User: Which surface of the target does this minibinder cover? The target is ribosomal protein L7/L12 from Cyanophyceae, possibly just one domain of it.

Target: MSKFQIRVISIGSKEAPCVKAIRLVTNLGAFDSALVSVYLRDHAPCVLVAGVSGEVAEHAANLLREAGAEVVVEASSIEAPIVLRPQADQRYRWHWFSGPTSI

Starting binder: MSERERHKQEVITQVRGAYEGDVALAKKSSLSKKKKVAVQLALVDFYLLFSEENARETGNPGYREGFQVMAAELRVQRRKVLAARAALQ

The predicted pose of the binder on its target:
Amino acid sequence: MSKFQIRVISIGSKEAPCVKAIRLVTNLGAFDSALVSVYLRDHAPCVLVAGVSGEVAEHAANLLREAGAEVVVEASSIEAPIVLRPQADQRYRWHWFSGPTSI
Amino acid sequence: MSERERHKQEVITQVRGAYEGDVALAKKSSLSKKKKVAVQLALVDFYLLFSEENARETGNPGYREGFQVMAAELRVQRRKVLAARAALQ
Repeated sequence: MSKFQIRVISIGSKEAPCVKAIRLVTNLGAFDSALVSVYLRDHAPCVLVAGVSGEVAEHAANLLREAGAEVVVEASSIEAPIVLRPQADQRYRWHWFSGPTSI
Repeated sequence: MSERERHKQEVITQVRGAYEGDVALAKKSSLSKKKKVAVQLALVDFYLLFSEENARETGNPGYREGFQVMAAELRVQRRKVLAARAALQ
């Protein structure tokens, strides 16, 4: 089955919509999503999500575009779902990315 | 304490706690000073939007009041974060 990824070309200028969209797409907590937003502002283009179905990728891309991001959905060789995550600093973020939304 | 007041305080406790906790994580990080302020701005903007949206959408008057208090508090915090960012430029 074909797998897809979302490459973020540029992140939107409005912080709150961008953090909200990243949180919805990645299921990260608010802090990690804010870190990803700041990271993307400095390091786009880069892959945000990979290893997902075309339907999931297009839905996620639409959420990001609504927040003002420029993104491309493209074929991926990564077969298991992954998301761009901040490099773990000791223990302070792990409880947010595996559970429900941070609020 | 009334149920309405209890609900209001629950929202305030949860939103303020989440915001302050996330800011503390940013402050403990190894990020540069400029990046810490950028993350703080992203956080305050997110929690402000969250509070404003929930104040509009909830049917619970206690929760609405709590979100309104937090939106006002976060607007003050946002001004402080913007001032901190300006001081770094």

Reply: It covers a mostly helical surface, where the target's Val19, Ala30, Phe31, Ala34, Leu35 and Val38 form a hydrophobic patch alongside charged residues such as Glu15, Lys20 and Asp42. The 89-residue binder lays its second helix across this patch, while its first helix reaches the target's Phe31. All structures and outcomes here are computed estimates, and none has been measured.

User: Each step is compared with the best design so far, the parent. What does Ala24Glu do in the binder's first helix?

Reply: It is predicted to be harmless, leaving the design about level with the parent. Neither alanine nor glutamate makes lasting contact with the target, so the added charge has no evident partner. The swap is not kept.

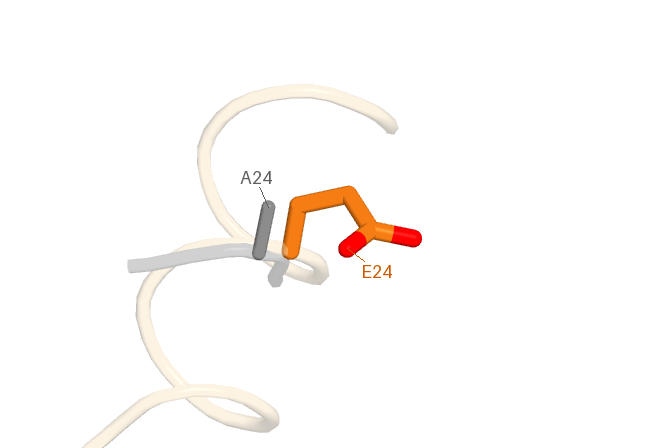
Ala24Glu is shown with the old side chain in gray and the new in orange; target residues, blue in these close-ups, are too distant to be drawn here. In every panel, a dashed line is a polar contact in that particular model; only those that persist from model to model count as bonds in the text.

User: What about Leu49Ile, in the second helix?

Reply: That swap is predicted to be harmful. Leu49 rests against the target's Ala16, whereas isoleucine meets Pro17 instead. Elsewhere, the binder's Val39 loses the target's Leu35, and the binder's Ala42 loses Glu15. Isoleucine branches closer to the backbone, which may shift how the helix sits. Leucine stays.

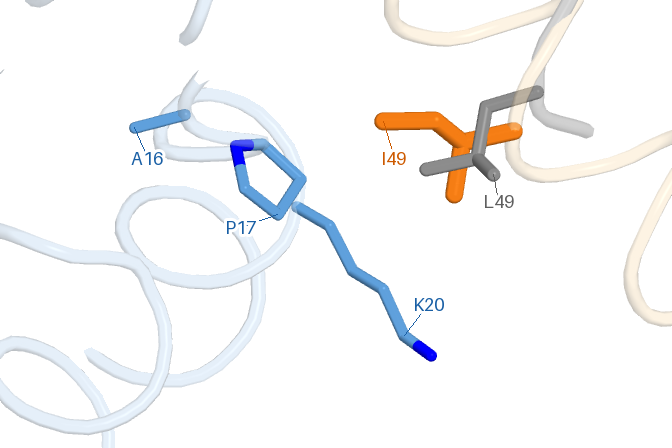
Leu49Ile is shown with the target's Ala16, Pro17 and Lys20.

User: How does Leu25Val fare in the first helix?

Reply: It is predicted to be very harmful. Leu25 lies against the target's Phe31, and with valine the complex can no longer be modelled reliably. The shorter side chain may fail to reach the ring, though there are no dependable new contacts to confirm that. The parent stands.

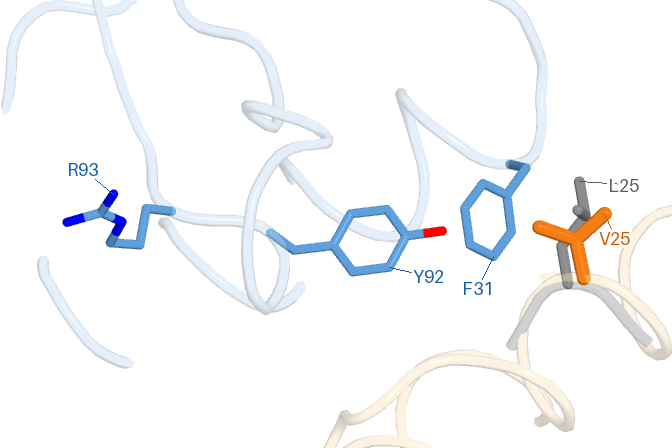
Leu25Val is shown with the target's Phe31, Tyr92 and Arg93.

User: And Leu25Trp at the same position?

Reply: Tryptophan is also predicted to be very harmful, so it is dropped. Leucine's contact with the target's Phe31 again gives way to an uncertain binding arrangement. With both a smaller and a larger hydrophobic residue faring badly, the site probably requires a particular shape.

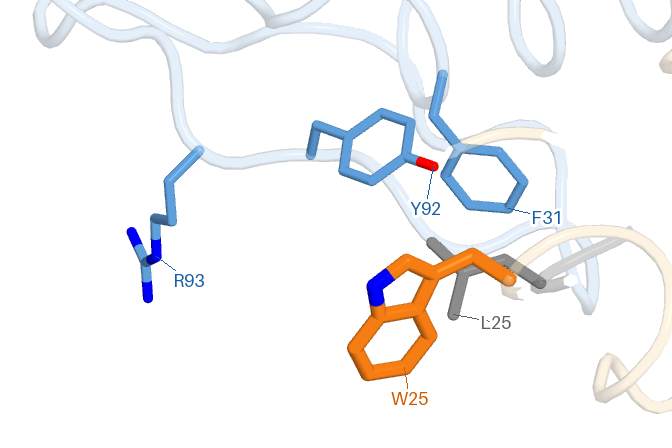
Leu25Trp is shown beside the target's Phe31, Tyr92 and Arg93.

User: What happens with Phe46Ile in the second helix?

Reply: The swap is predicted to be severely harmful. The binder's Phe46 nestles among the target's Val19, Lys20, Arg23 and Ala30, and the isoleucine variant finds no convincing placement on the target. A broad ring can cover both small hydrophobic groups and the carbon stems of lysine and arginine, which isoleucine presumably cannot span. Phenylalanine remains.

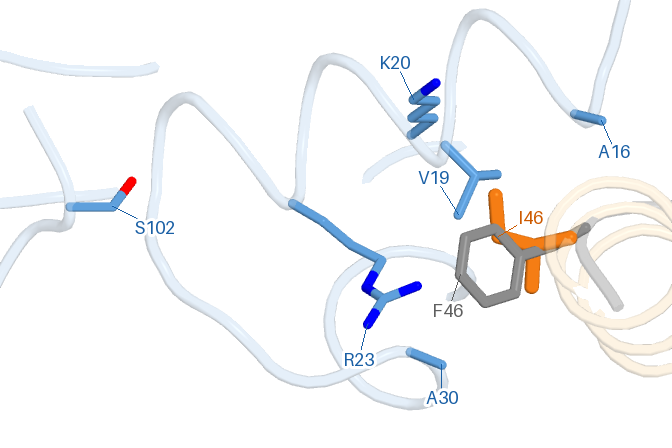
Phe46Ile is shown with target residues including Val19, Lys20, Arg23 and Ala30.

User: What does Ala42Leu do, a turn earlier in that helix?

Reply: It is predicted to be helpful, and this variant becomes the parent. Alanine touches the target's Glu15 and Ala34; leucine keeps both and also reaches Val19, probably filling space that the methyl group leaves empty.

Neighbouring contacts shift too. The binder's Ala26 gains the target's Phe31 and its Leu43 gains Ala30, while its Ala38 and Val39 lose the target's Val38 and Leu35, respectively.

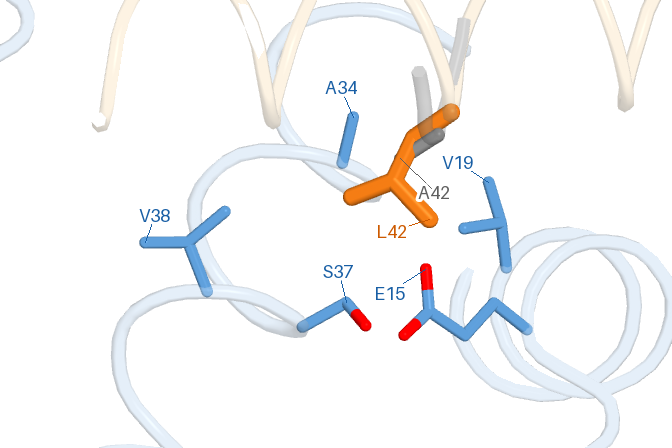
Ala42Leu is shown with the target's Glu15, Val19, Ala34, Ser37 and Val38.

User: With Leu42 in place, what about His7Arg in the first helix?

Reply: This one is predicted to be harmless, with no real gain. Neither histidine nor arginine engages the target steadily, which fits a position outside the interface. The parent keeps His7.

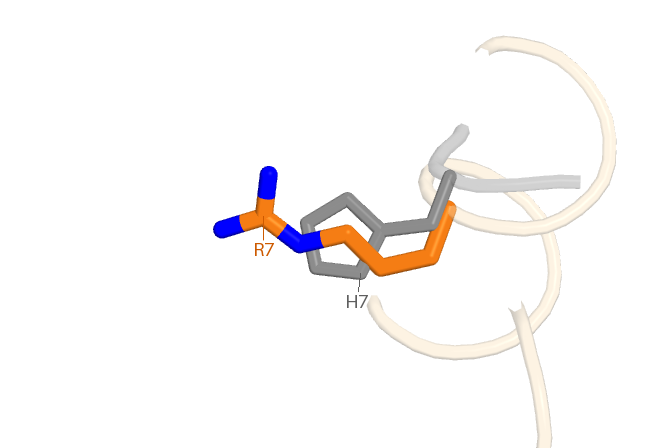
His7Arg is shown with no target residue near enough to draw.

User: How does Glu53Gln turn out in the second helix?

Reply: It is predicted to be strongly harmful. The binder's Glu53 forms a salt bridge with the target's Lys20. Glutamine has nearly the same shape and still hydrogen-bonds to that lysine, but it is neutral, so the negative charge appears to be what matters. Glutamate is retained.

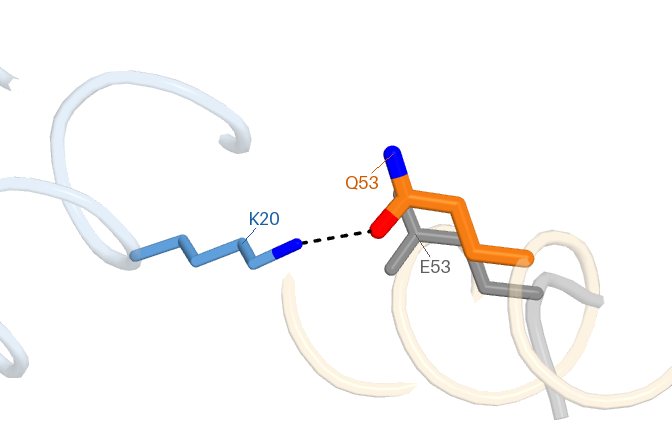
Glu53Gln is shown with the target's Lys20.

User: And Leu43Val, in the same helix?

Reply: Valine there is predicted to be harmful. Leu43 sits against the target's Ala30 and Phe31, whereas valine only grazes those residues and Ala34. The binder's Leu31 picks up a contact with the target's Leu35, but that apparently does not make up for the looser packing. The swap is discarded.

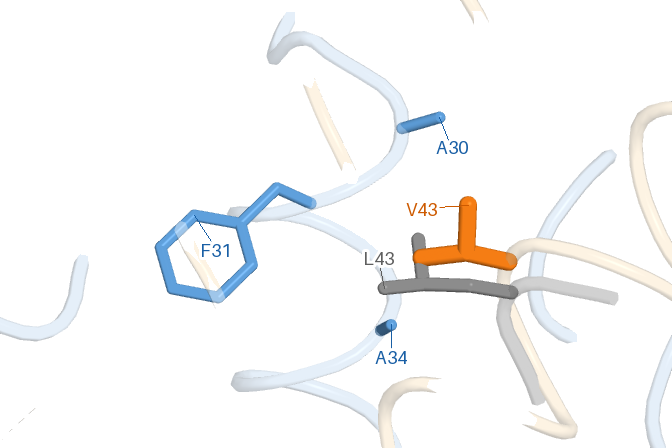
Leu43Val is shown with the target's Ala30, Phe31 and Ala34.

User: What does Leu31Met do in the binder's loop?

Reply: It is predicted to be harmless, faring much like the parent. Leucine leans on the target's Tyr92, while methionine settles against the target's Leu35. One hydrophobic contact seems to substitute for the other, and with no advantage to the swap, Leu31 stays.

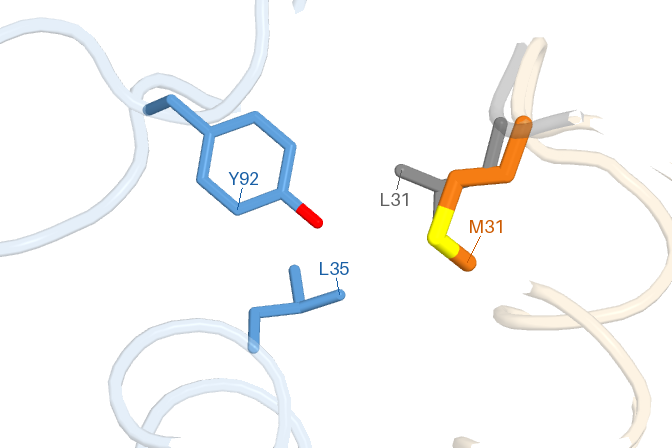
Leu31Met is shown with the target's Leu35 and Tyr92.

User: Back in the second helix, what about Leu43Phe?

Reply: That is predicted to be very harmful and is not carried forward. Leucine's packing against the target's Ala30 and Phe31 is replaced by a complex too uncertain to interpret. The ring may be too bulky, and together with the valine result, this suggests a space that suits leucine's size and shape.

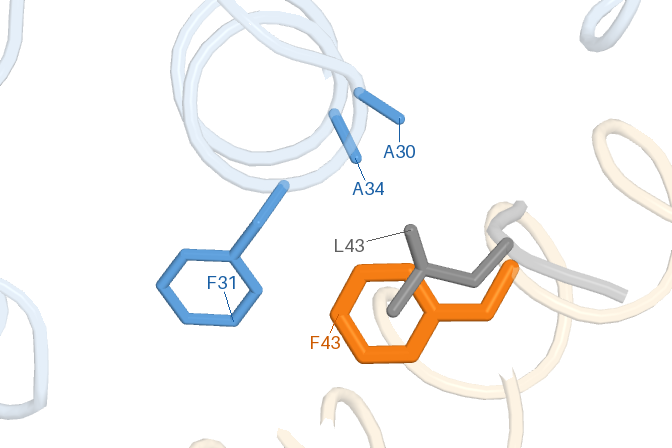
Leu43Phe is shown beside the target's Ala30, Phe31 and Ala34.

User: How does the loop respond to Leu31Asn?

Reply: Asparagine is predicted to be highly harmful. The contact with the target's Tyr92 disappears, and the new side chain only brushes the target's Leu35. Since methionine is tolerated, this position probably needs a hydrophobic side chain with enough reach, which a short polar amide lacks. The parent is unchanged.

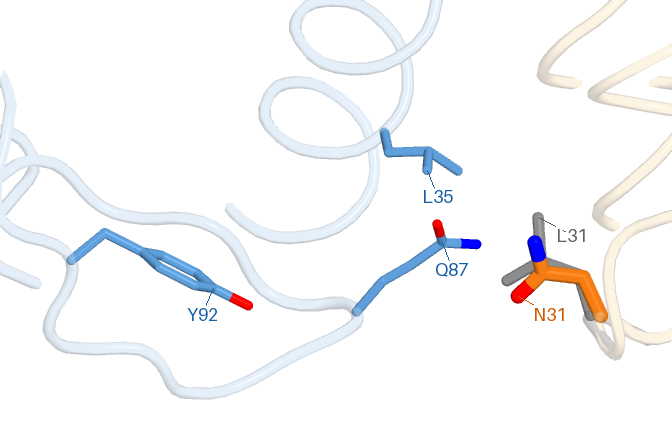
Leu31Asn is shown with the target's Leu35, Gln87 and Tyr92.

User: What comes of Asp22Met in the first helix?

Reply: It is predicted to be very harmful. The binder's Asp22 lies against the target's Phe31, and with methionine no trustworthy complex emerges. The contacts do not explain this, since methionine would ordinarily suit an aromatic neighbour. Aspartate stays.

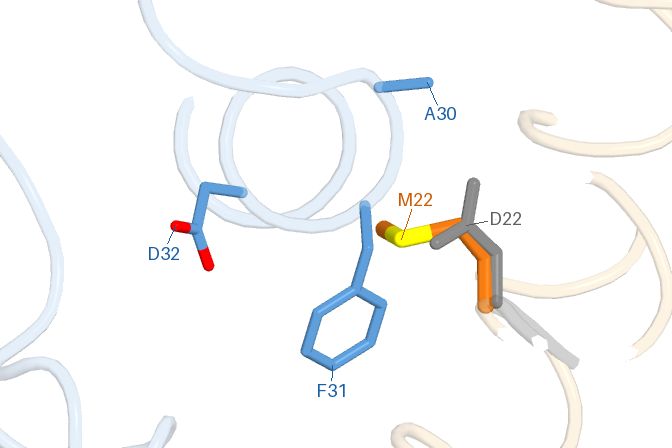
Asp22Met, with the variant laid onto the parent's pose, is shown near the target's Ala30, Phe31 and Asp32.

User: What about Asp45Ser in the second helix?

Reply: This swap is predicted to be helpful, and it joins Leu42 in a new parent. Aspartate only skims the target's Ala16. Serine fits against both Ala16 and Glu15, and hydrogen-bonds to Glu15. The binder's Leu41 now also meets that glutamate, and Arg78, in the binder's third helix, forms a salt bridge with it.

A likely reason is that aspartate repels Glu15, whereas a small neutral hydroxyl lets it settle among several partners. This step cannot separate the removal of the charge from the new hydrogen bond.

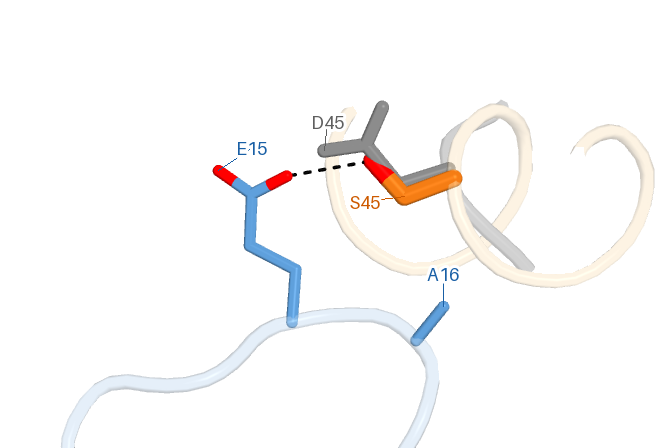
Asp45Ser is shown with the target's Glu15 and Ala16.

User: On that parent, what does Leu25Phe do?

Reply: It is predicted to be harmful. Phenylalanine touches the target's Phe31 just as leucine does, but the binder's Ser45 loses its packing against Glu15. The ring may nudge the binder out of its preferred position. Leucine stays, and the valine, tryptophan and phenylalanine results together point to a site that is selective about shape.

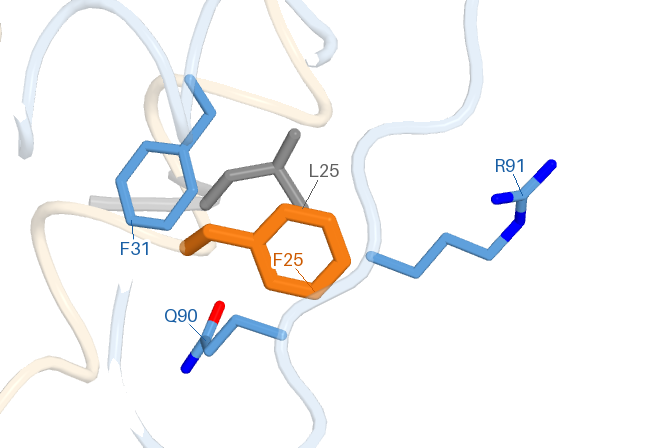
Leu25Phe is shown with the target's Phe31, Gln90 and Arg91.

User: And Glu53Trp?

Reply: The swap is predicted to be severely harmful and is left out. The salt bridge to the target's Lys20 is lost, and tryptophan makes no stable contact in its place. As with glutamine, removing the negative charge is the likely cause.

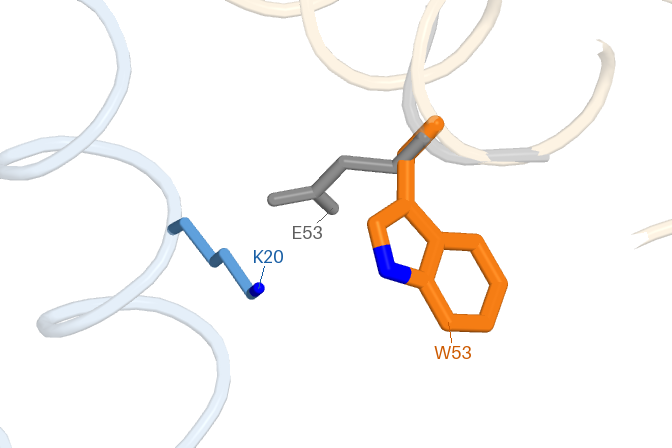
Glu53Trp is shown beside the target's Lys20.

User: Which design comes out best overall?

Reply: The one carrying Ala42Leu+Asp45Ser. It is predicted to be far better than the starting binder, and its interface is modelled with confidence.

Final binder: MSERERHKQEVITQVRGAYEGDVALAKKSSLSKKKKVAVQLLLVSFYLLFSEENARETGNPGYREGFQVMAAELRVQRRKVLAARAALQ

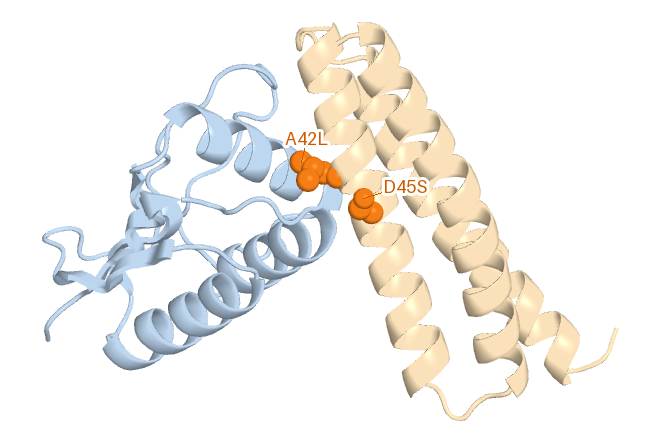
The whole final complex is shown with the target in pale blue, the binder in pale orange and the changed side chains, Leu42 and Ser45, as orange spheres.

User: So what does this target want from a binder?

Reply: The predictions favor a closely fitted hydrophobic face on the binder's second helix. That means leucine at position 42 to reach the target's Val19, leucine at 43 against Ala30, Phe31 and Ala34, and phenylalanine at 46 among Val19, Lys20, Arg23 and Ala30. Leucine is also preferred at 49, by the target's Ala16 and Pro17. Outside that helix, the binder's Leu25 and Asp22 are best kept against the target's Phe31, and loop position 31 suits leucine or methionine.

Around this core, the predictions favor complementary polar groups. The binder's Glu53 supplies a negative charge for the target's Lys20, and a small hydroxyl at 45 suits the target's Glu15, which also pairs with the binder's Arg78. The binder's Lys35 bridges to the target's Asp42, though no step tests that pair.

They disfavor valine or aromatic rings at binder positions 25 and 43, isoleucine at 46 or 49, a short polar residue at 31, an acid at 45 and an uncharged residue at 53. The swaps at positions 7 and 24, which make no steady contact with the target, bring little predicted change.